# A minibinder on the helical face of ATP synthase subunit delta

The surface covered by this 63-residue minibinder was a largely hydrophobic patch among the helices of ATP synthase subunit delta from Candidatus Saccharibacteria, bordered by charged side chains, a loop and a strand.

Target sequence: MAGSISRRKLAEYVAERLLAKDKQVIEQLAAYLVDTRKVRTIDLVVREIESALMDRGVLIAHVASTRQLTDSIKKDIRALLSGETGAKTIYLREKLDKSLVGGVHIKTPSATIDTTIKNKLQQLKAAKQ

Starting binder: SSFSSSFSLAQSSRGNEVVRRLTEELREAAAAAAAGDDDDDEMEKFIIAFLNLMDELRREVSQ

Predicted complex (target, then binder):
Amino acid sequence: MAGSISRRKLAEYVAERLLAKDKQVIEQLAAYLVDTRKVRTIDLVVREIESALMDRGVLIAHVASTRQLTDSIKKDIRALLSGETGAKTIYLREKLDKSLVGGVHIKTPSATIDTTIKNKLQQLKAAKQ
Amino acid sequence: SSFSSSFSLAQSSRGNEVVRRLTEELREAAAAAAAGDDDDDEMEKFIIAFLNLMDELRREVSQ
Repeated sequence: MAGSISRRKLAEYVAERLLAKDKQVIEQLAAYLVDTRKVRTIDLVVREIESALMDRGVLIAHVASTRQLTDSIKKDIRALLSGETGAKTIYLREKLDKSLVGGVHIKTPSATIDTTIKNKLQQLKAAKQ
Repeated sequence: SSFSSSFSLAQSSRGNEVVRRLTEELREAAAAAAAGDDDDDEMEKFIIAFLNLMDELRREVSQ
């Protein structure tokens, strides 16, 4: 019905427009959420957009680290993610978090991928010992 | 032009102020990416700017 677009359909539309570099989708989405008073659902919308991007071969990975990542480390992270997910494109959303234990934390739209990546990072850490 | 018309429609509230500001940041990021880099770098900056915009909208409502 006209006033109730499913969150998944909205996310798929937005993902397609982002990949087409459609700058107007940002204003359209923001206006839609403000006009329908659904801005509070934005976390759920963003998660579904990231999932829809992953379905289309574009993986957004959130990387929290205690120090700024070097280009060499980012290249290693992209290679690890590409190998485990098969995604053609890996974009890193980086955040410094000085309270973080263990140096680097990676989160993707899939908990299964997160678990696999955590295990591989642990293996790499053990090998460097 | 149609960009000016879109900007006028977005001017009415605090949410519209945030959208305007972050739309300018997105335009600047897109221009910088187009000036010097390949399409993958431009796309990454564009999508990251979009995600930053969504975080700002969330903050405006939650706080």

The binder's helix 3 supplied most contacts, with helix 2 alongside. All structures and changes in binding were computed, and none was checked by measurement. Each mutant carried swaps in the binder and was compared with the parent sequence, the best design up to that point.

## Helix 3 and the hydrophobic patch

The first mutant was p.Met43Leu/p.Glu44Ile/p.Phe46Glu. Met43 had touched target Leu19, Lys21 and Tyr91, Glu44 had paired with target Arg78, and Phe46 had rested on target Leu18, Lys21 and Lys23. The model said the swaps greatly weakened the interface, and it could not place the binder reliably. Losing a salt bridge and putting a charge beside Leu18 were both plausible causes.

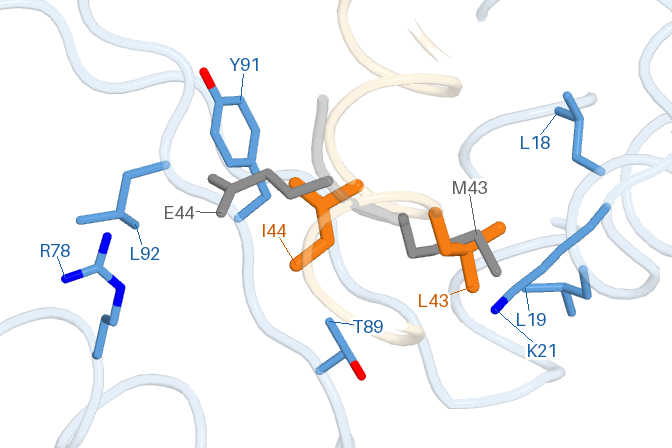
Close-up of p.Met43Leu/p.Glu44Ile near target Leu19, Arg78 and Tyr91, with old side chains gray, new ones orange and target residues blue. Only one of the repeated predictions is pictured each time, with dashes for its possible hydrogen bonds; the text counts only contacts that most of the models share.

In p.Phe7Tyr/p.Gln11Arg/p.Met54Leu/p.Ser62Leu, only Met54 had made steady contacts, with target Leu29, Ile42 and Val46. With these swaps installed, the design was predicted to be a superior binder, and it became the parent sequence. Leu54 retained Leu29 and Val46, while Leu62 reached target Arg40. That added packing may have helped, although no swap was tested alone.

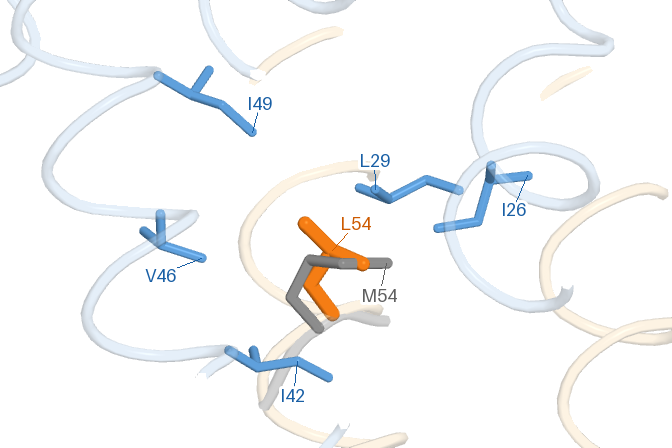
Close-up of p.Met54Leu among target Leu29, Ile42 and Val46.

The pair p.Ala10Lys/p.Phe46Tyr changed an alanine that grazed target Val34 and the ring over target Leu18. The target was expected to find this an essentially unchanged partner, so the parent sequence stayed. Lys10 made no lasting contact. Tyr46 kept Leu18 and exchanged lysine packing for a hydrogen bond to the backbone of target Asp22, apparently an even trade.

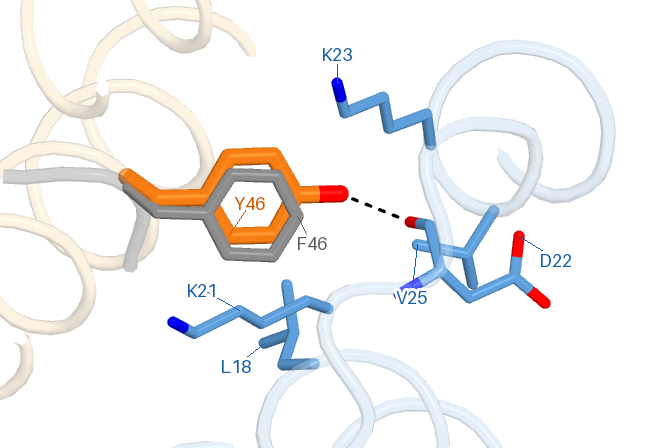
Close-up of p.Phe46Tyr beside target Leu18 and Asp22.

## Helix 2 and the neighboring face of helix 3

Before p.Ser2Asn/p.Val19Ile, Ser2 had no steady partner and Val19 lay against target Glu27 and Ala30. Engineered into the parent sequence, the pair tightened predicted binding and was carried forward. Asn2 remained free, whereas Ile19 also reached target Ala31 and Val34, suggesting that its extra carbon covered more of that helix.

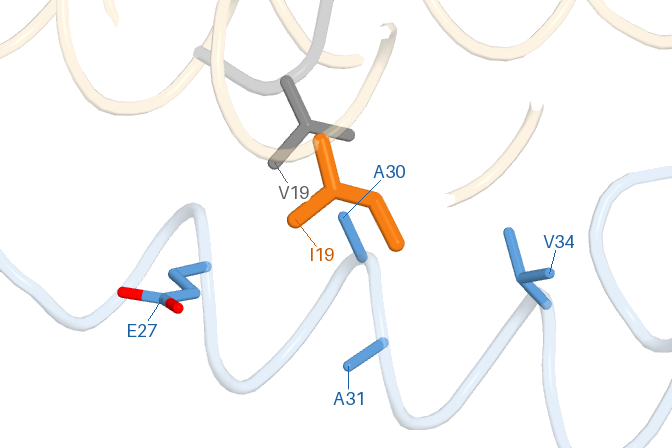
Close-up of p.Val19Ile against target Glu27, Ala30, Ala31 and Val34.

The mutant p.Leu26Gln/p.Glu42Asp/p.Leu54Phe/p.Asp55Asn altered leucines that touched target Ile26 and acids that paired with target Lys21 and Arg93, respectively. The model indicated a far weaker interface, without a dependable pose. Crowding by Phe54, polarity at position 26 or disrupted salt bridges could each have contributed.

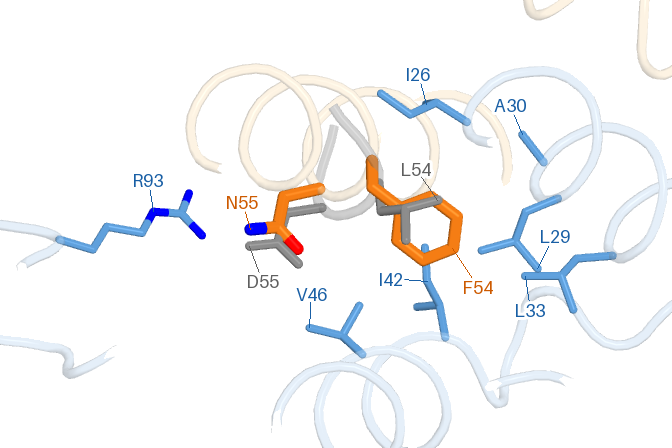
Close-up of p.Leu54Phe/p.Asp55Asn near target Leu29, Val46 and Arg93.

In p.Arg27Lys/p.Phe46Ile/p.Phe50Ile/p.Asp55Ser, Arg27 had touched target Lys23 and Asp55 had paired with target Arg93. Both phenylalanines had covered target Leu18, with Phe50 also reaching Val14, Val25 and Ile26. With these installed, the design was expected to be a far inferior binder, and no credible complex emerged. Isoleucines probably could not fill the space the rings left, though the lost charge may also have mattered.

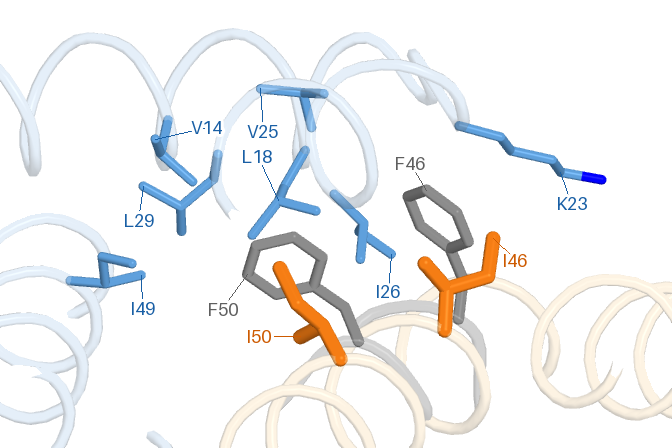
Close-up of p.Phe46Ile/p.Phe50Ile near target Val14, Leu18 and Ile26.

The single swap p.Asp55Glu lengthened an acid that paired with target Arg93 but lay near the like-charged target Asp43. The target was predicted to find this a tighter partner, and the swap was kept. Glu55 retained both charged neighbors and added packing on target Val46, so the likely benefit was its extra methylene.

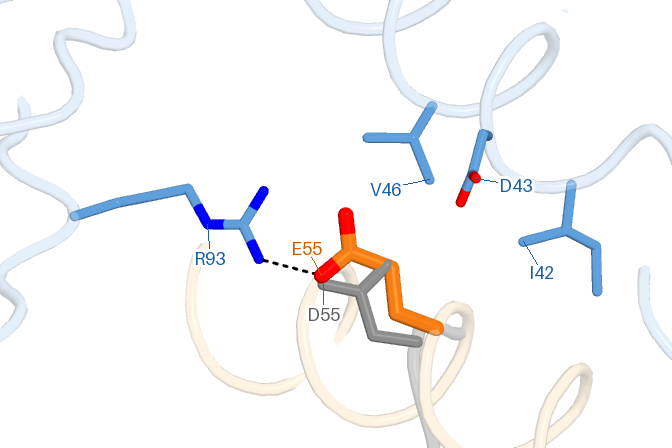
Close-up of p.Asp55Glu among target Asp43, Val46 and Arg93.

Next came p.Ser8Tyr/p.Ile19Val/p.Arg27His/p.Phe46His. Ser8 had been free, Ile19 had touched target Glu27, Ala30 and Ala31, Arg27 had hydrogen-bonded to target Gln24, and Phe46 had covered target Leu18. In the parent sequence, these swaps greatly loosened computed binding. Val19 lost Ala31, His27 bonded to the backbone of target Lys23, and His46 only brushed Leu18 and Asp22 of the target. Thinner hydrophobic packing and a lost salt bridge from binder Glu42 to target Lys21 were likely costs.

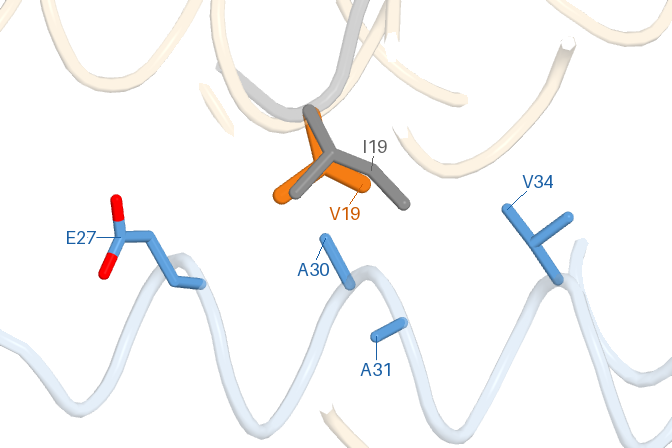
Close-up of p.Ile19Val against target Glu27, Ala30 and Ala31.

## Helix 1 and the packing along helices 2 and 3

The swap p.Ser4Leu replaced a serine with no steady target contact. The model said it weakened the interface. Leu4 did settle on target Leu10, Tyr13, Gln28, Leu29 and Tyr32, but binder Phe46 lost target Lys23. Reaching a new patch may have disturbed the established fit.

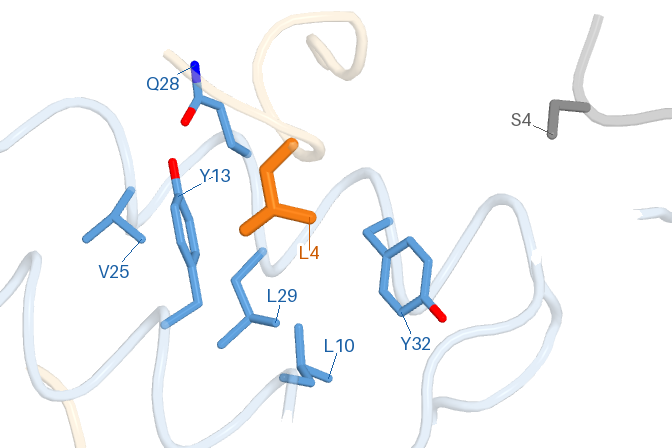
Close-up of p.Ser4Leu near target Leu10, Tyr13 and Tyr32, with the old binder laid onto the new pose.

Of the residues changed in p.Ala10Thr/p.Gly15Ala/p.Thr23Ser, only Thr23 had a steady partner, target Glu27. With the trio installed, the design was predicted to be a superior binder and became the parent sequence. Ala15 grazed target Val34 and Ser23 only skimmed target Ile26 and Glu27, while binder Leu26 and Arg27 gained target Lys23, and binder Phe50 regained target Ile49. Alanine may have steadied helix 2, or the smaller serine may have let it settle closer.

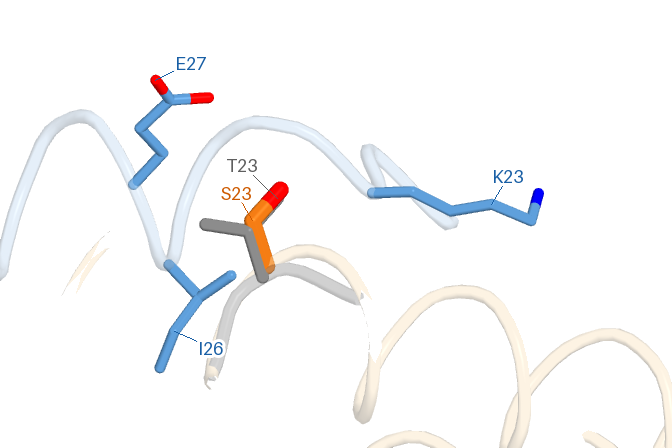
Close-up of p.Thr23Ser near target Lys23, Ile26 and Glu27.

The mutant p.Ser4Leu/p.Asn16Arg/p.Leu57Ile changed two uncontacted positions and a leucine resting on target Ala30 and Ile42. The target was expected to find it a much looser partner. Leu4 occupied the same patch as before, Arg16 stayed free and Ile57 lost Ala30. The binder's Leu26 and Phe50 also gave up target Lys23 and Ile49, again suggesting a disturbed fit.

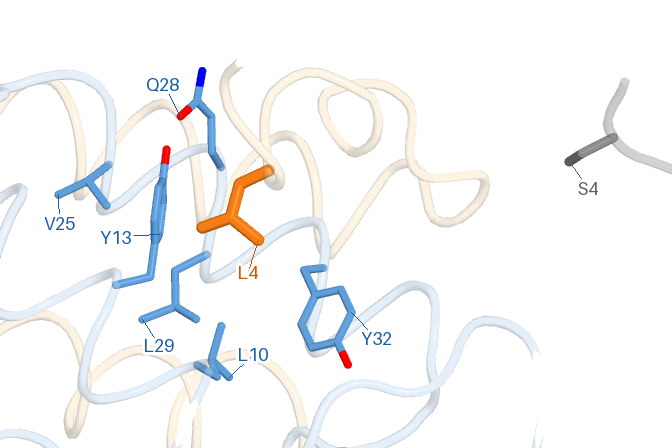
Close-up of p.Ser4Leu near target Tyr13, Leu29 and Tyr32, with the old binder laid onto the new pose.

Then p.Leu57Ile was tried alone, at the same contact with target Ala30 and Ile42. Engineered into the parent sequence, it loosened predicted binding. Ile57 kept both partners, yet the Leu26 and Phe50 contacts were lost again. Branching next to the backbone, which suits helices less well, may have shifted the packing.

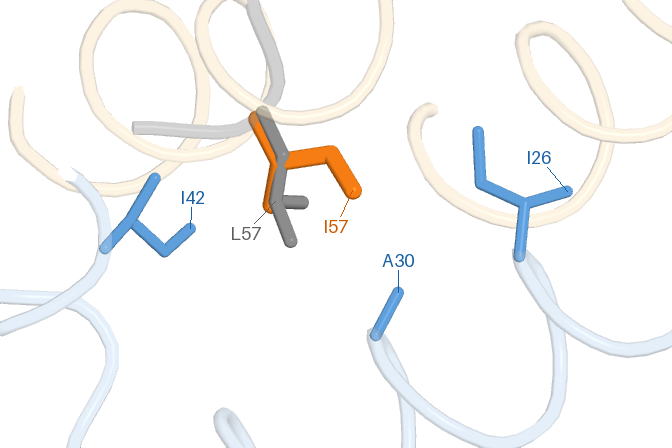
Close-up of p.Leu57Ile beside target Ala30 and Ile42.

All residues replaced in p.Met43Ala/p.Glu44Ile/p.Ile47Leu had touched target Tyr91. Glu44 had also bound target Arg78 and the Leu92 backbone, and Ile47 had met target Leu53. The model said the interface was severely weakened, and it found no reliable placement. The shared p.Glu44Ile pointed to those polar bonds, as in the first mutant, but both mutants also removed Met43.

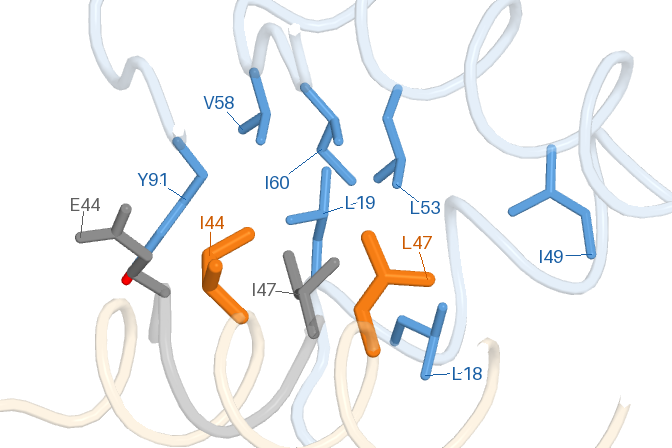
Close-up of p.Glu44Ile/p.Ile47Leu near target Leu53, Ile60 and Tyr91.

## The rim of the interface

In p.Arg27Ser/p.Ala31Glu/p.Ala34Ile, Arg27 had lain against target Lys23 and the alanines had been free. With these installed, the design was predicted to be a roughly equivalent binder and was not adopted. Glu31 formed a salt bridge with Lys23 and Ile34 met target Lys21. Those gains perhaps only offset the packing on Lys23 lost at binder positions 26 and 27.

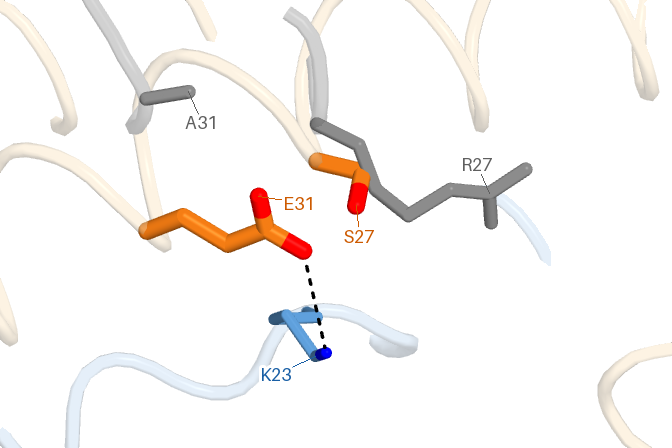
Close-up of p.Arg27Ser/p.Ala31Glu beside target Lys23.

Before p.Leu9Phe/p.Leu26Tyr/p.Arg58Trp, Leu9 had brushed target Asp35, Leu26 had touched target Lys23 and Ile26, and Arg58 had lain on target Val39 and Ile42. The target was expected to find this a looser partner. Phe9 made no steady contact, Tyr26 kept its partners and Trp58 added target Arg40, but binder Leu54 lost Ile42. The rings may have displaced their neighbors, and position 58 no longer offered a positive charge near target Asp43.

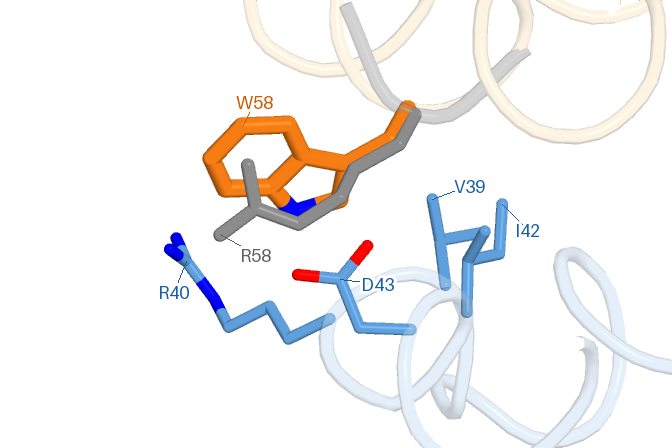
Close-up of p.Arg58Trp near target Val39, Arg40, Ile42 and Asp43.

The pair p.Leu26Val/p.Ala31Glu changed that same leucine and the uncontacted Ala31. Engineered into the parent sequence, it sharply loosened modelled binding. Val26 reached only target Ile26, Glu31 found no partner, and binder Arg27 and Phe50 lost target Lys23 and Ile49. Since Glu31 had been tolerated earlier, the shorter valine was the likelier cause.

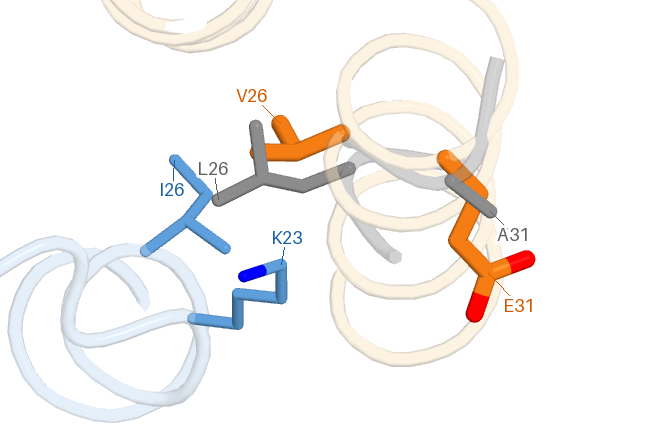
Close-up of p.Leu26Val/p.Ala31Glu near target Lys23 and Ile26.

In p.Glu24Arg/p.Ala31Glu/p.Val61Leu, only Val61 had touched the target, at Val39. The model said the swaps strengthened the interface, and they were kept. Leu61 stayed on Val39, while Arg24 and Glu31 had no steady partners, so the contacts did not explain the gain.

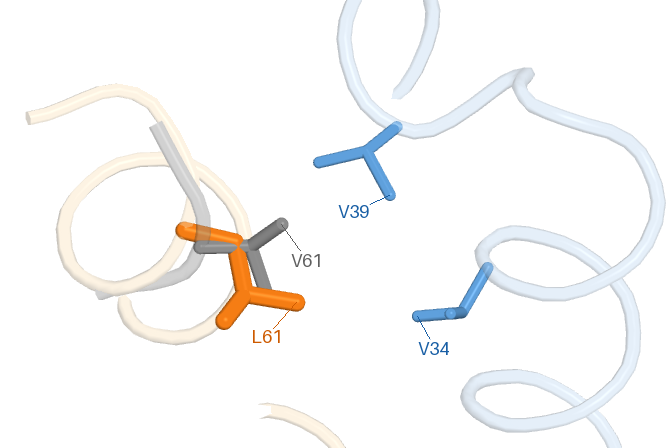
Close-up of p.Val61Leu near target Val34 and Val39.

The mutant p.Arg11Trp/p.Ile19Phe/p.Leu51Val replaced an arginine now paired with target Asp35, an isoleucine on target Glu27 and Ala30, and a leucine against target Arg93. With these installed, the design was predicted to be a far inferior binder, with no trustworthy pose. The lost salt bridge, added bulk and shortened reach were all possible causes.

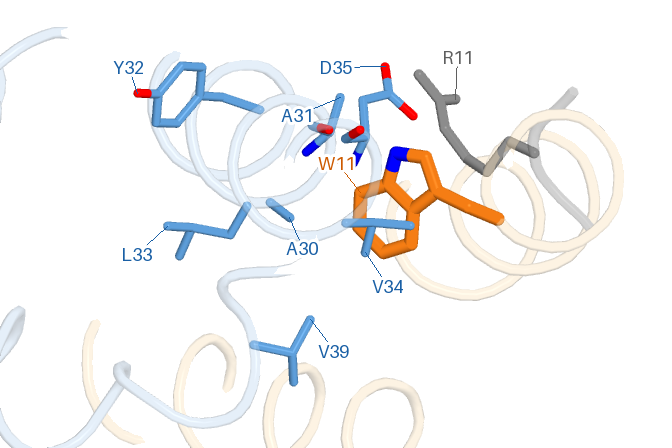
Close-up of p.Arg11Trp near target Ala31, Val34 and Asp35, with the mutant laid onto the earlier design's pose.

## What the surface favored

The best design was the parent sequence completed by p.Glu24Arg/p.Ala31Glu/p.Val61Leu. It had a confidently modelled interface and was predicted to bind far better than the starting design.

Final binder: SNFSSSYSLTRSSRANEVIRRLSRELREAAEAAAAGDDDDDEMEKFIIAFLNLLEELRRELLQ

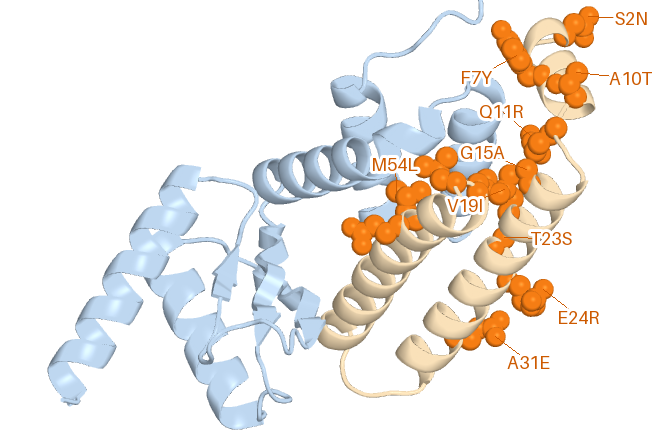
The whole final complex, with the target pale blue, the binder pale orange and side chains that differ from the start as orange spheres.

The predictions favored aromatic rings at binder positions 46 and 50 over target Leu18, with phenylalanine or tyrosine at 46. Around them they favored aliphatic packing from binder Ile19, Leu26, Leu54 and Leu57, with Leu61 and Leu62 at target Val39, and Met43 and Ile47 on target Tyr91. At the border, the favored design paired Arg11, Glu42, Glu44, Glu55 and Arg58 with target Asp35, Lys21, Arg78, Arg93 and Asp43, respectively.

Single swaps gave the clearest guidance: glutamate over aspartate at 55, leucine over isoleucine at 57, and serine over leucine at 4. Combined swaps argued more tentatively against replacing Leu26, shrinking the central rings, removing the border charges or adding bulky rings at the rim. Extra contacts at the edge were not favored when they came at the expense of existing packing.